Mutating a minibinder against a Caldilineae PARP alpha-helical domain-containing protein

Target sequence: MTTLTLKSSRQQPLRPLIEAALENELRVLDAGIRRTEERLRAFEEKYTLSSDEFLRLVEQDALPETMETIEWLGELRLLERLREKANTLREIQFAN

Starting binder sequence: MEERERLGLSYWFRISEELFDKLYSNPLYSGMSDDAFREVFKEYLRLLFSMSREEIEEILESL

Here is the predicted structure of the unmutated complex.
Amino acid sequence: MTTLTLKSSRQQPLRPLIEAALENELRVLDAGIRRTEERLRAFEEKYTLSSDEFLRLVEQDALPETMETIEWLGELRLLERLREKANTLREIQFAN
Amino acid sequence: MEERERLGLSYWFRISEELFDKLYSNPLYSGMSDDAFREVFKEYLRLLFSMSREEIEEILESL
């Protein structure tokens, strides 16, 4: 569990400002996740492979090493991290 | 059509993870939009693809 204490010398309440910033960031993240999922679907359709099947073949070194298959790996990495970031931000709870 | 050393997609799976983590935590990139970061990450992958294993590892260590 991670806890942060935020302080400001200003009298304005911090919580509404931080909540609004988090909500905006989550909207941006969700849009990016959607675009990444669309790119992955295009790879899956082209190769007639699900991304799970693709990753199993990657572990076996059973697919051609091309810039395109490397880009597919990159999109999967990006999707994983965008989802992780979005989930982390969604789980934030304000103690006060 | 250029011939290059074949390192295997399992190697590239590990490289993409290390590259992502180093760029994502790097102060030069921490203020980027996700779209801009995506382009930087993809351009680095393209750059590394043109390199030898030794060069790839040197760049990753320098990040």
């Amino acid at each position: 569990m991670t806890t942060l204490t935020l302080k400001s010398s200003r009298q304005q309440p911090l919580r509404p400002l931080i909540e609004a910033a988090l909500e905006n960031e989550l909207r941006v993240l969700d849009a990016g996740i959607r675009r990444t999922e669309e790119r992955l679907r295009a790879f899956e359709e082209k190769y007639t492979l699900s991304s799970d099947e693709f990753l199993r073949l990657v572990e076996q070194d059973a697919l051609p090493e091309t810039m395109e298959t490397i880009e597919w790996l990159g999109e999967l990495r990006l999707l994983e991290r965008l989802r992780e970031k979005a989930n982390t931000l969604r789980e934030i709870q304000f103690a006060n | 059509m250029e011939e290059r050393e074949r390192l295997g997609l399992s190697y590239w799976f590990r490289i993409s993870e290390e590259l992502f983590d180093k760029l994502y935590s790097n102060p030069l990139y921490s203020g980027m939009s996700d779209d801009a970061f995506r382009e930087v990450f993809k351009e680095y992958l393209r750059l590394l693809f043109s390199m030898s294993r030794e060069e790839i590892e040197e760049i990753l260590e320098s990040l």

The site on this Caldilineae protein is mostly helical. A nonpolar stretch including Ile70, Leu73, Gly74 and Leu78 lies between an acidic loop, bearing Asp61 and Glu65, and the basic pair Arg77 and Arg81. The binder meets it with two helices and a loop. All structures and outcomes here are computed, not measured in experiments.

Each mutant is made from and compared with the template, the best design so far, initially the starting binder. All mutations are in the binder.

1. Problem: Leu9 rests against target Val58, Leu63, Glu65 and Thr69, and Phe41 against target Gly74 and Arg77. What comes of changing leucine 9 to phenylalanine and phenylalanine 41 to leucine? Solution: The mutant ranks far worse. Phe9 also reaches target Pro64 and Leu73, but binder Ser10 loses its hydrogen bonds to target Asp61, and Leu41 only grazes Gly74. Crowding at 9, a gap at 41, or both may be responsible.

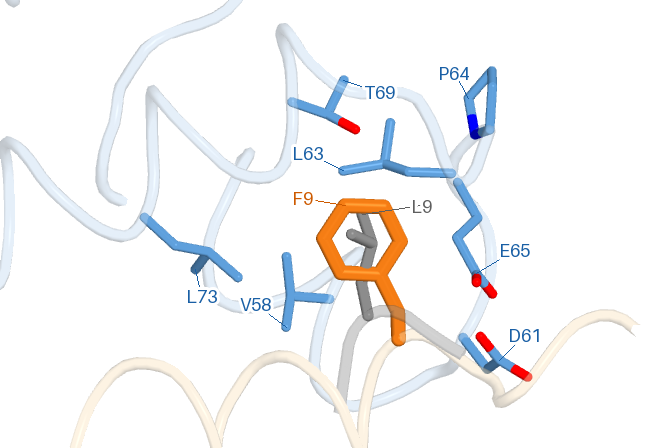
Leucine 9 (gray) to phenylalanine (orange), with target residues including Val58, Asp61 and Leu73 in blue. Here and below, any dashes link polar atoms that lie close in one sampled model; the text counts only contacts that most of the models share.

2. Problem: Ser16 only brushes target Leu73 and Arg77. What happens on mutating serine 16 to glycine? Solution: This is predicted to impair binding. Gly16 makes no lasting contact, and binder Phe13 loses hold of target Arg77. Glycine may loosen the first helix.

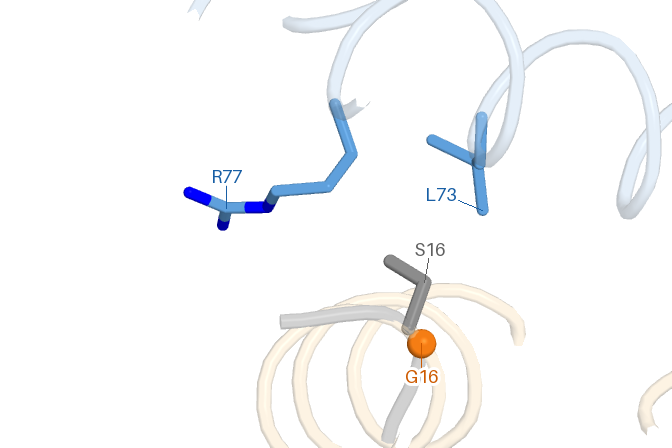
Serine 16 to glycine, beside target Leu73 and Arg77.

3. Problem: Ser10 hydrogen-bonds to target Asp61. How does serine 10 to aspartate fare? Solution: It ranks lower. Asp10 merely skims target Val58, and both this position and binder Leu9 lose their bonds to Asp61, plausibly because the acids repel.

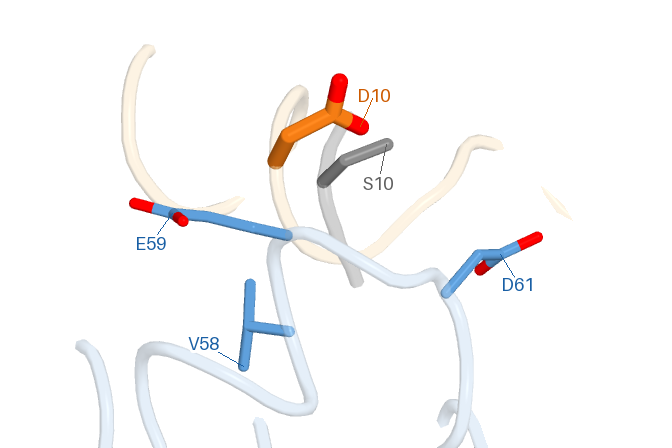
Serine 10 to aspartate, near target Val58, Glu59 and Asp61.

4. Problem: Ser10 bonds to target Asp61, while Arg46 touches target Met67 and forms a salt bridge with Glu71. What about serine 10 to glutamate with arginine 46 to glutamine? Solution: The pair comes out behind in the prediction. Glu10 lies against target Val58 and Glu59, abandoning Asp61, and Gln46 trades the salt bridge for a hydrogen bond. Either loss could matter.

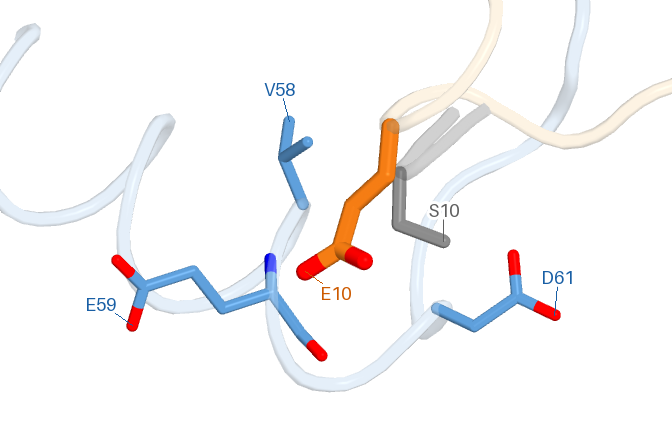
Serine 10 to glutamate, near target Val58, Glu59 and Asp61.

5. Problem: Glu17 leans on target Arg77, and Phe49 covers target Thr66, Met67 and Ile70. What follows from glutamate 17 to tyrosine plus phenylalanine 49 to alanine? Solution: Together they are expected to reduce affinity. Tyr17 adds target Leu73, but Ala49 loses contact, and the binder shifts, breaking backbone hydrogen bonds to the acidic loop. Removing the ring at 49 may cost an anchor, though neither mutation is tested alone.

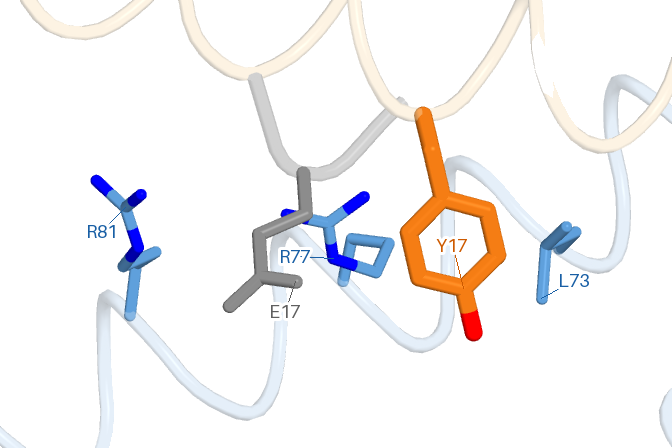
Glutamate 17 to tyrosine, with target Leu73, Arg77 and Arg81.

6. Problem: Phe13 contacts target Leu55, Leu73 and Arg77. What is the effect of phenylalanine 13 to isoleucine? Solution: The mutant ranks worse. Ile13 meets target Val58 and Leu73, and binder Ser10 lets go of target Asp61. A side chain branched near the backbone may fit this helical position poorly.

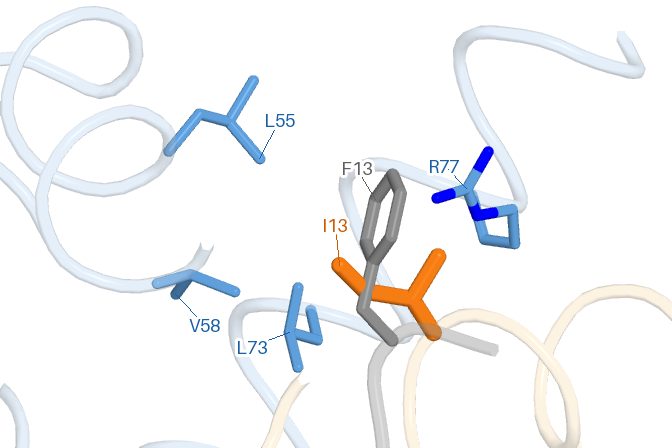
Phenylalanine 13 to isoleucine, among target Leu55, Val58, Leu73 and Arg77.

7. Problem: Arg6 hardly reaches target Glu65, and Phe41 sits on target Gly74 and Arg77. How do arginine 6 to lysine and phenylalanine 41 to tryptophan compare? Solution: They rank below the template. Both new residues keep the old contacts, yet binder Phe13 parts from target Arg77. The larger ring may disturb its neighbors, but a role for Lys6 cannot be excluded.

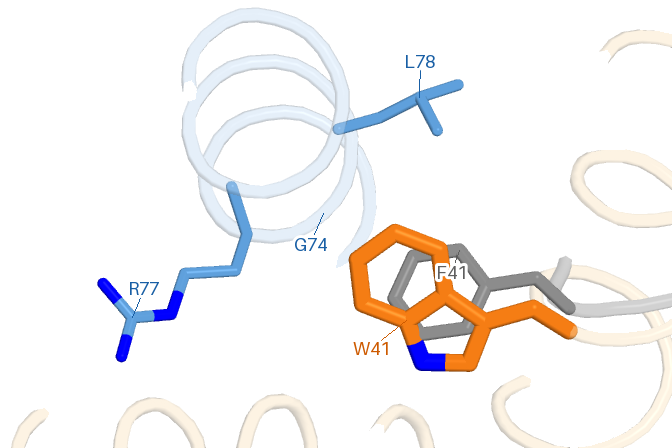
Phenylalanine 41 to tryptophan, facing target Gly74, Arg77 and Leu78.

8. Problem: With Phe13 still against target Leu55, Leu73 and Arg77, what does phenylalanine 13 to methionine do? Solution: The ranking is about level, and the template stays. Met13 touches target Val58 and Leu73, as isoleucine does, but binder Ser10 keeps its hydrogen bonds. A flexible, unbranched chain is probably easier to accommodate.

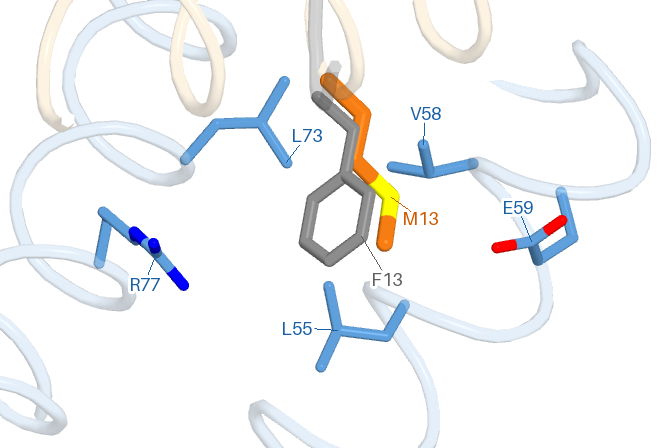
Phenylalanine 13 to methionine, among target Leu55, Val58, Leu73 and Arg77.

9. Problem: Leu45 lightly touches target Met67, Ile70 and Gly74. Where does leucine 45 to glutamate rank? Solution: It ranks lower. Glu45 keeps those faint contacts, while binder Phe41 loses target Arg77. Placing a charge beside a nonpolar surface is the likely cost.

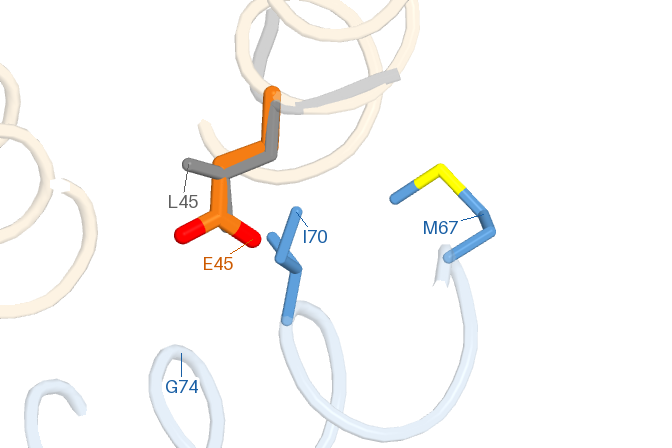
Leucine 45 to glutamate, opposite target Met67, Ile70 and Gly74.

10. Problem: Asp21 forms a salt bridge with target Arg81, and Phe49 covers target Thr66, Met67 and Ile70. What about aspartate 21 to glutamate with phenylalanine 49 to tyrosine? Solution: The mutant ranks better and becomes the template. Glu21 keeps the bridge, and Tyr49 keeps the ring's contacts while adding target Glu65. The longer reach of either residue could help.

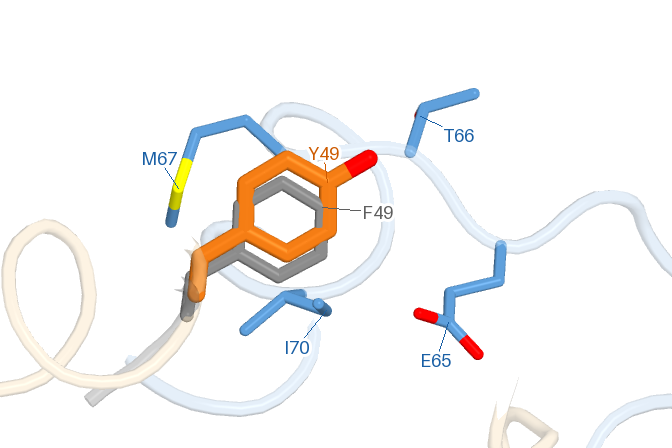
Phenylalanine 49 to tyrosine, with target Glu65, Thr66, Met67 and Ile70.

11. Problem: Gly8 makes a backbone hydrogen bond to target Glu65. Arg38 pairs with target Glu75, bonds to Thr36, and touches Leu78 and the like-charged Arg39. What results from glycine 8 to lysine and arginine 38 to isoleucine? Solution: Binding is predicted to suffer. Ile38 contacts target Glu75 and Leu78 without the polar bonds, Lys8 loses the backbone bond, and the binder shifts. Either mutation could be unseating it.

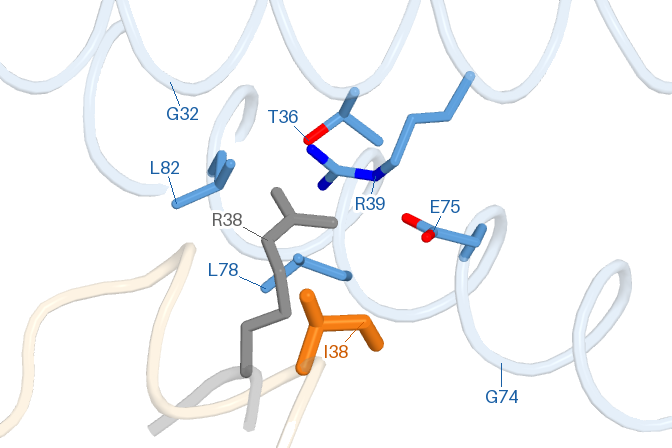
Arginine 38 to isoleucine, near target Thr36, Arg39, Glu75 and Leu78.

12. Problem: In the current template, Lys42 only grazes target Glu75. How does lysine 42 to phenylalanine fare? Solution: It comes out ahead in the prediction and is carried forward. Phe42 lies across target Glu71, Gly74 and Glu75, probably filling the space left by glycine's lack of a side chain.

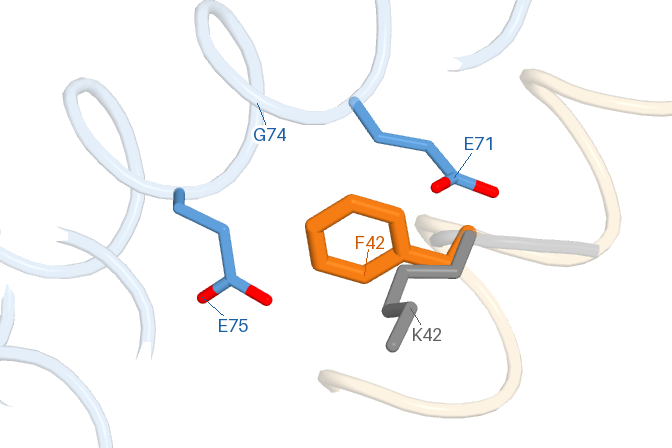
Lysine 42 to phenylalanine, facing target Glu71, Gly74 and Glu75.

13. Problem: Glu17 now forms a salt bridge with target Arg77, and Tyr49 spans target Glu65, Thr66, Met67 and Ile70. What comes of glutamate 17 to proline with tyrosine 49 to leucine? Solution: This mutant ranks far lower. Pro17 touches Arg77 without the bridge, and Leu49 retains only Met67 and Ile70. Proline may strain the helix, but its share cannot be separated from that of the lost ring.

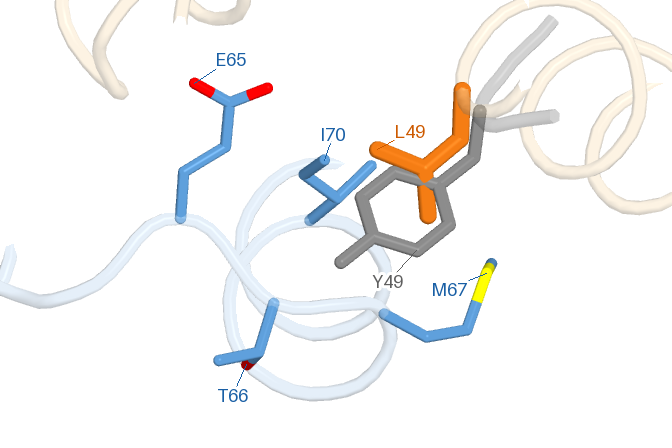
Tyrosine 49 to leucine, with target Glu65, Thr66, Met67 and Ile70.

14. Problem: Phe20 rests on target Arg77, Leu78 and Arg81. What does phenylalanine 20 to glutamate do? Solution: It is expected to enhance affinity and joins the template. Glu20 forms salt bridges with both arginines, binder Glu21 gains one with Arg77, and binder Phe37 picks up Leu78. An acid apparently suits this basic patch better than a ring.

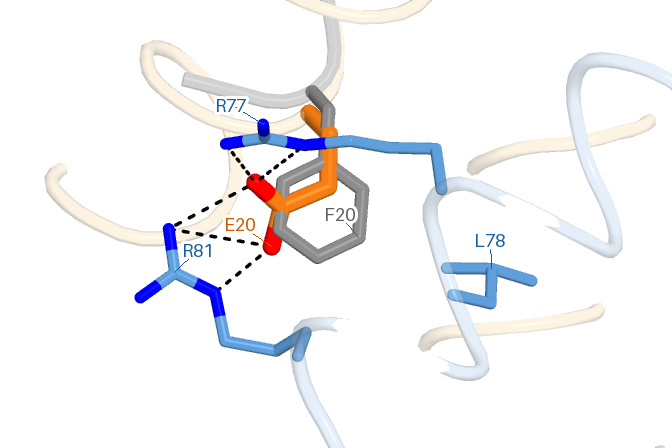
Phenylalanine 20 to glutamate, beside target Arg77, Leu78 and Arg81.

15. Problem: Arg6 skims target Glu65, while Phe42 covers target Glu71, Gly74, Glu75 and now Leu78. What follows from arginine 6 to asparagine and phenylalanine 42 to glycine? Solution: The prediction puts this mutant behind. Asn6 settles against Glu65, but Gly42 holds no stable contact. Lost packing and a looser helix are plausible causes, though the glycine is not tested alone.

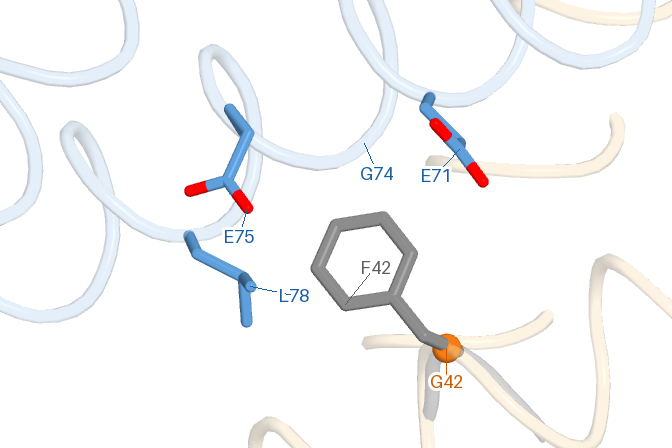
Phenylalanine 42 to glycine, facing target Glu71, Gly74, Glu75 and Leu78.

16. Problem: Phe42 covers that same patch of the target. How does phenylalanine 42 to leucine compare? Solution: Predicted binding is essentially unchanged, and the template stands. Leu42 contacts only target Leu78, so the contacts do not explain the tie. Nonpolar bulk may be enough here.

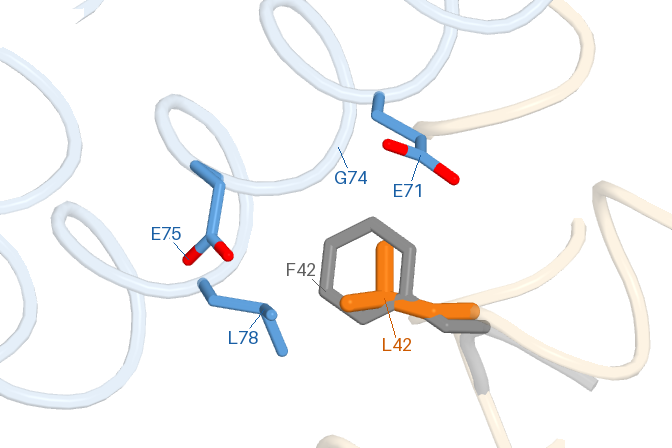
Phenylalanine 42 to leucine, facing target Glu71, Gly74, Glu75 and Leu78.

The best design is mutant 14, which ranks far better than the start and has a confidently predicted interface. It carries phenylalanine 20 to glutamate, aspartate 21 to glutamate, lysine 42 to phenylalanine and phenylalanine 49 to tyrosine.

Final binder sequence: MEERERLGLSYWFRISEELEEKLYSNPLYSGMSDDAFREVFFEYLRLLYSMSREEIEEILESL

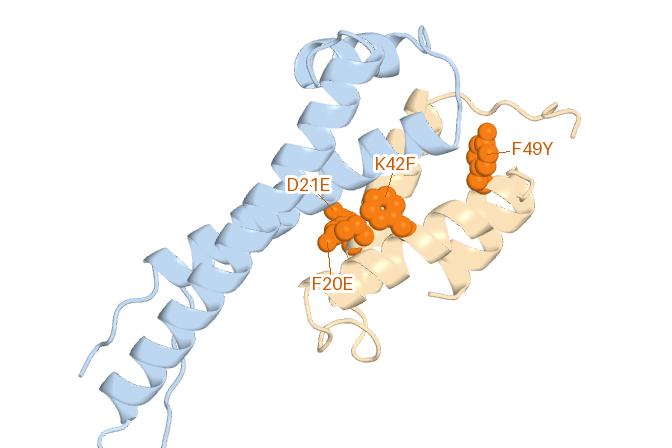
The final complex, with the target pale blue, the binder pale orange and the mutated side chains as orange spheres.

At the target's acidic loop, the predictions favor backbone hydrogen bonds from binder residues 7 to 9, with leucine at 9 and serine at 10. Against target Arg77 and Arg81, they favor glutamate at binder position 20, with another acid at 21. For packing, they favor phenylalanine or methionine at 13, phenylalanine or leucine at 42, and leucine at 45. Less directly, paired mutations support phenylalanine at 41, an aromatic ring at 49, and arginines at 38 and 46 facing target Glu75 and Glu71.

The predictions disfavor acids at binder positions 10 and 45, isoleucine at 13 and glycine at 16. Glycine at 42 and proline at 17 are probably also best avoided.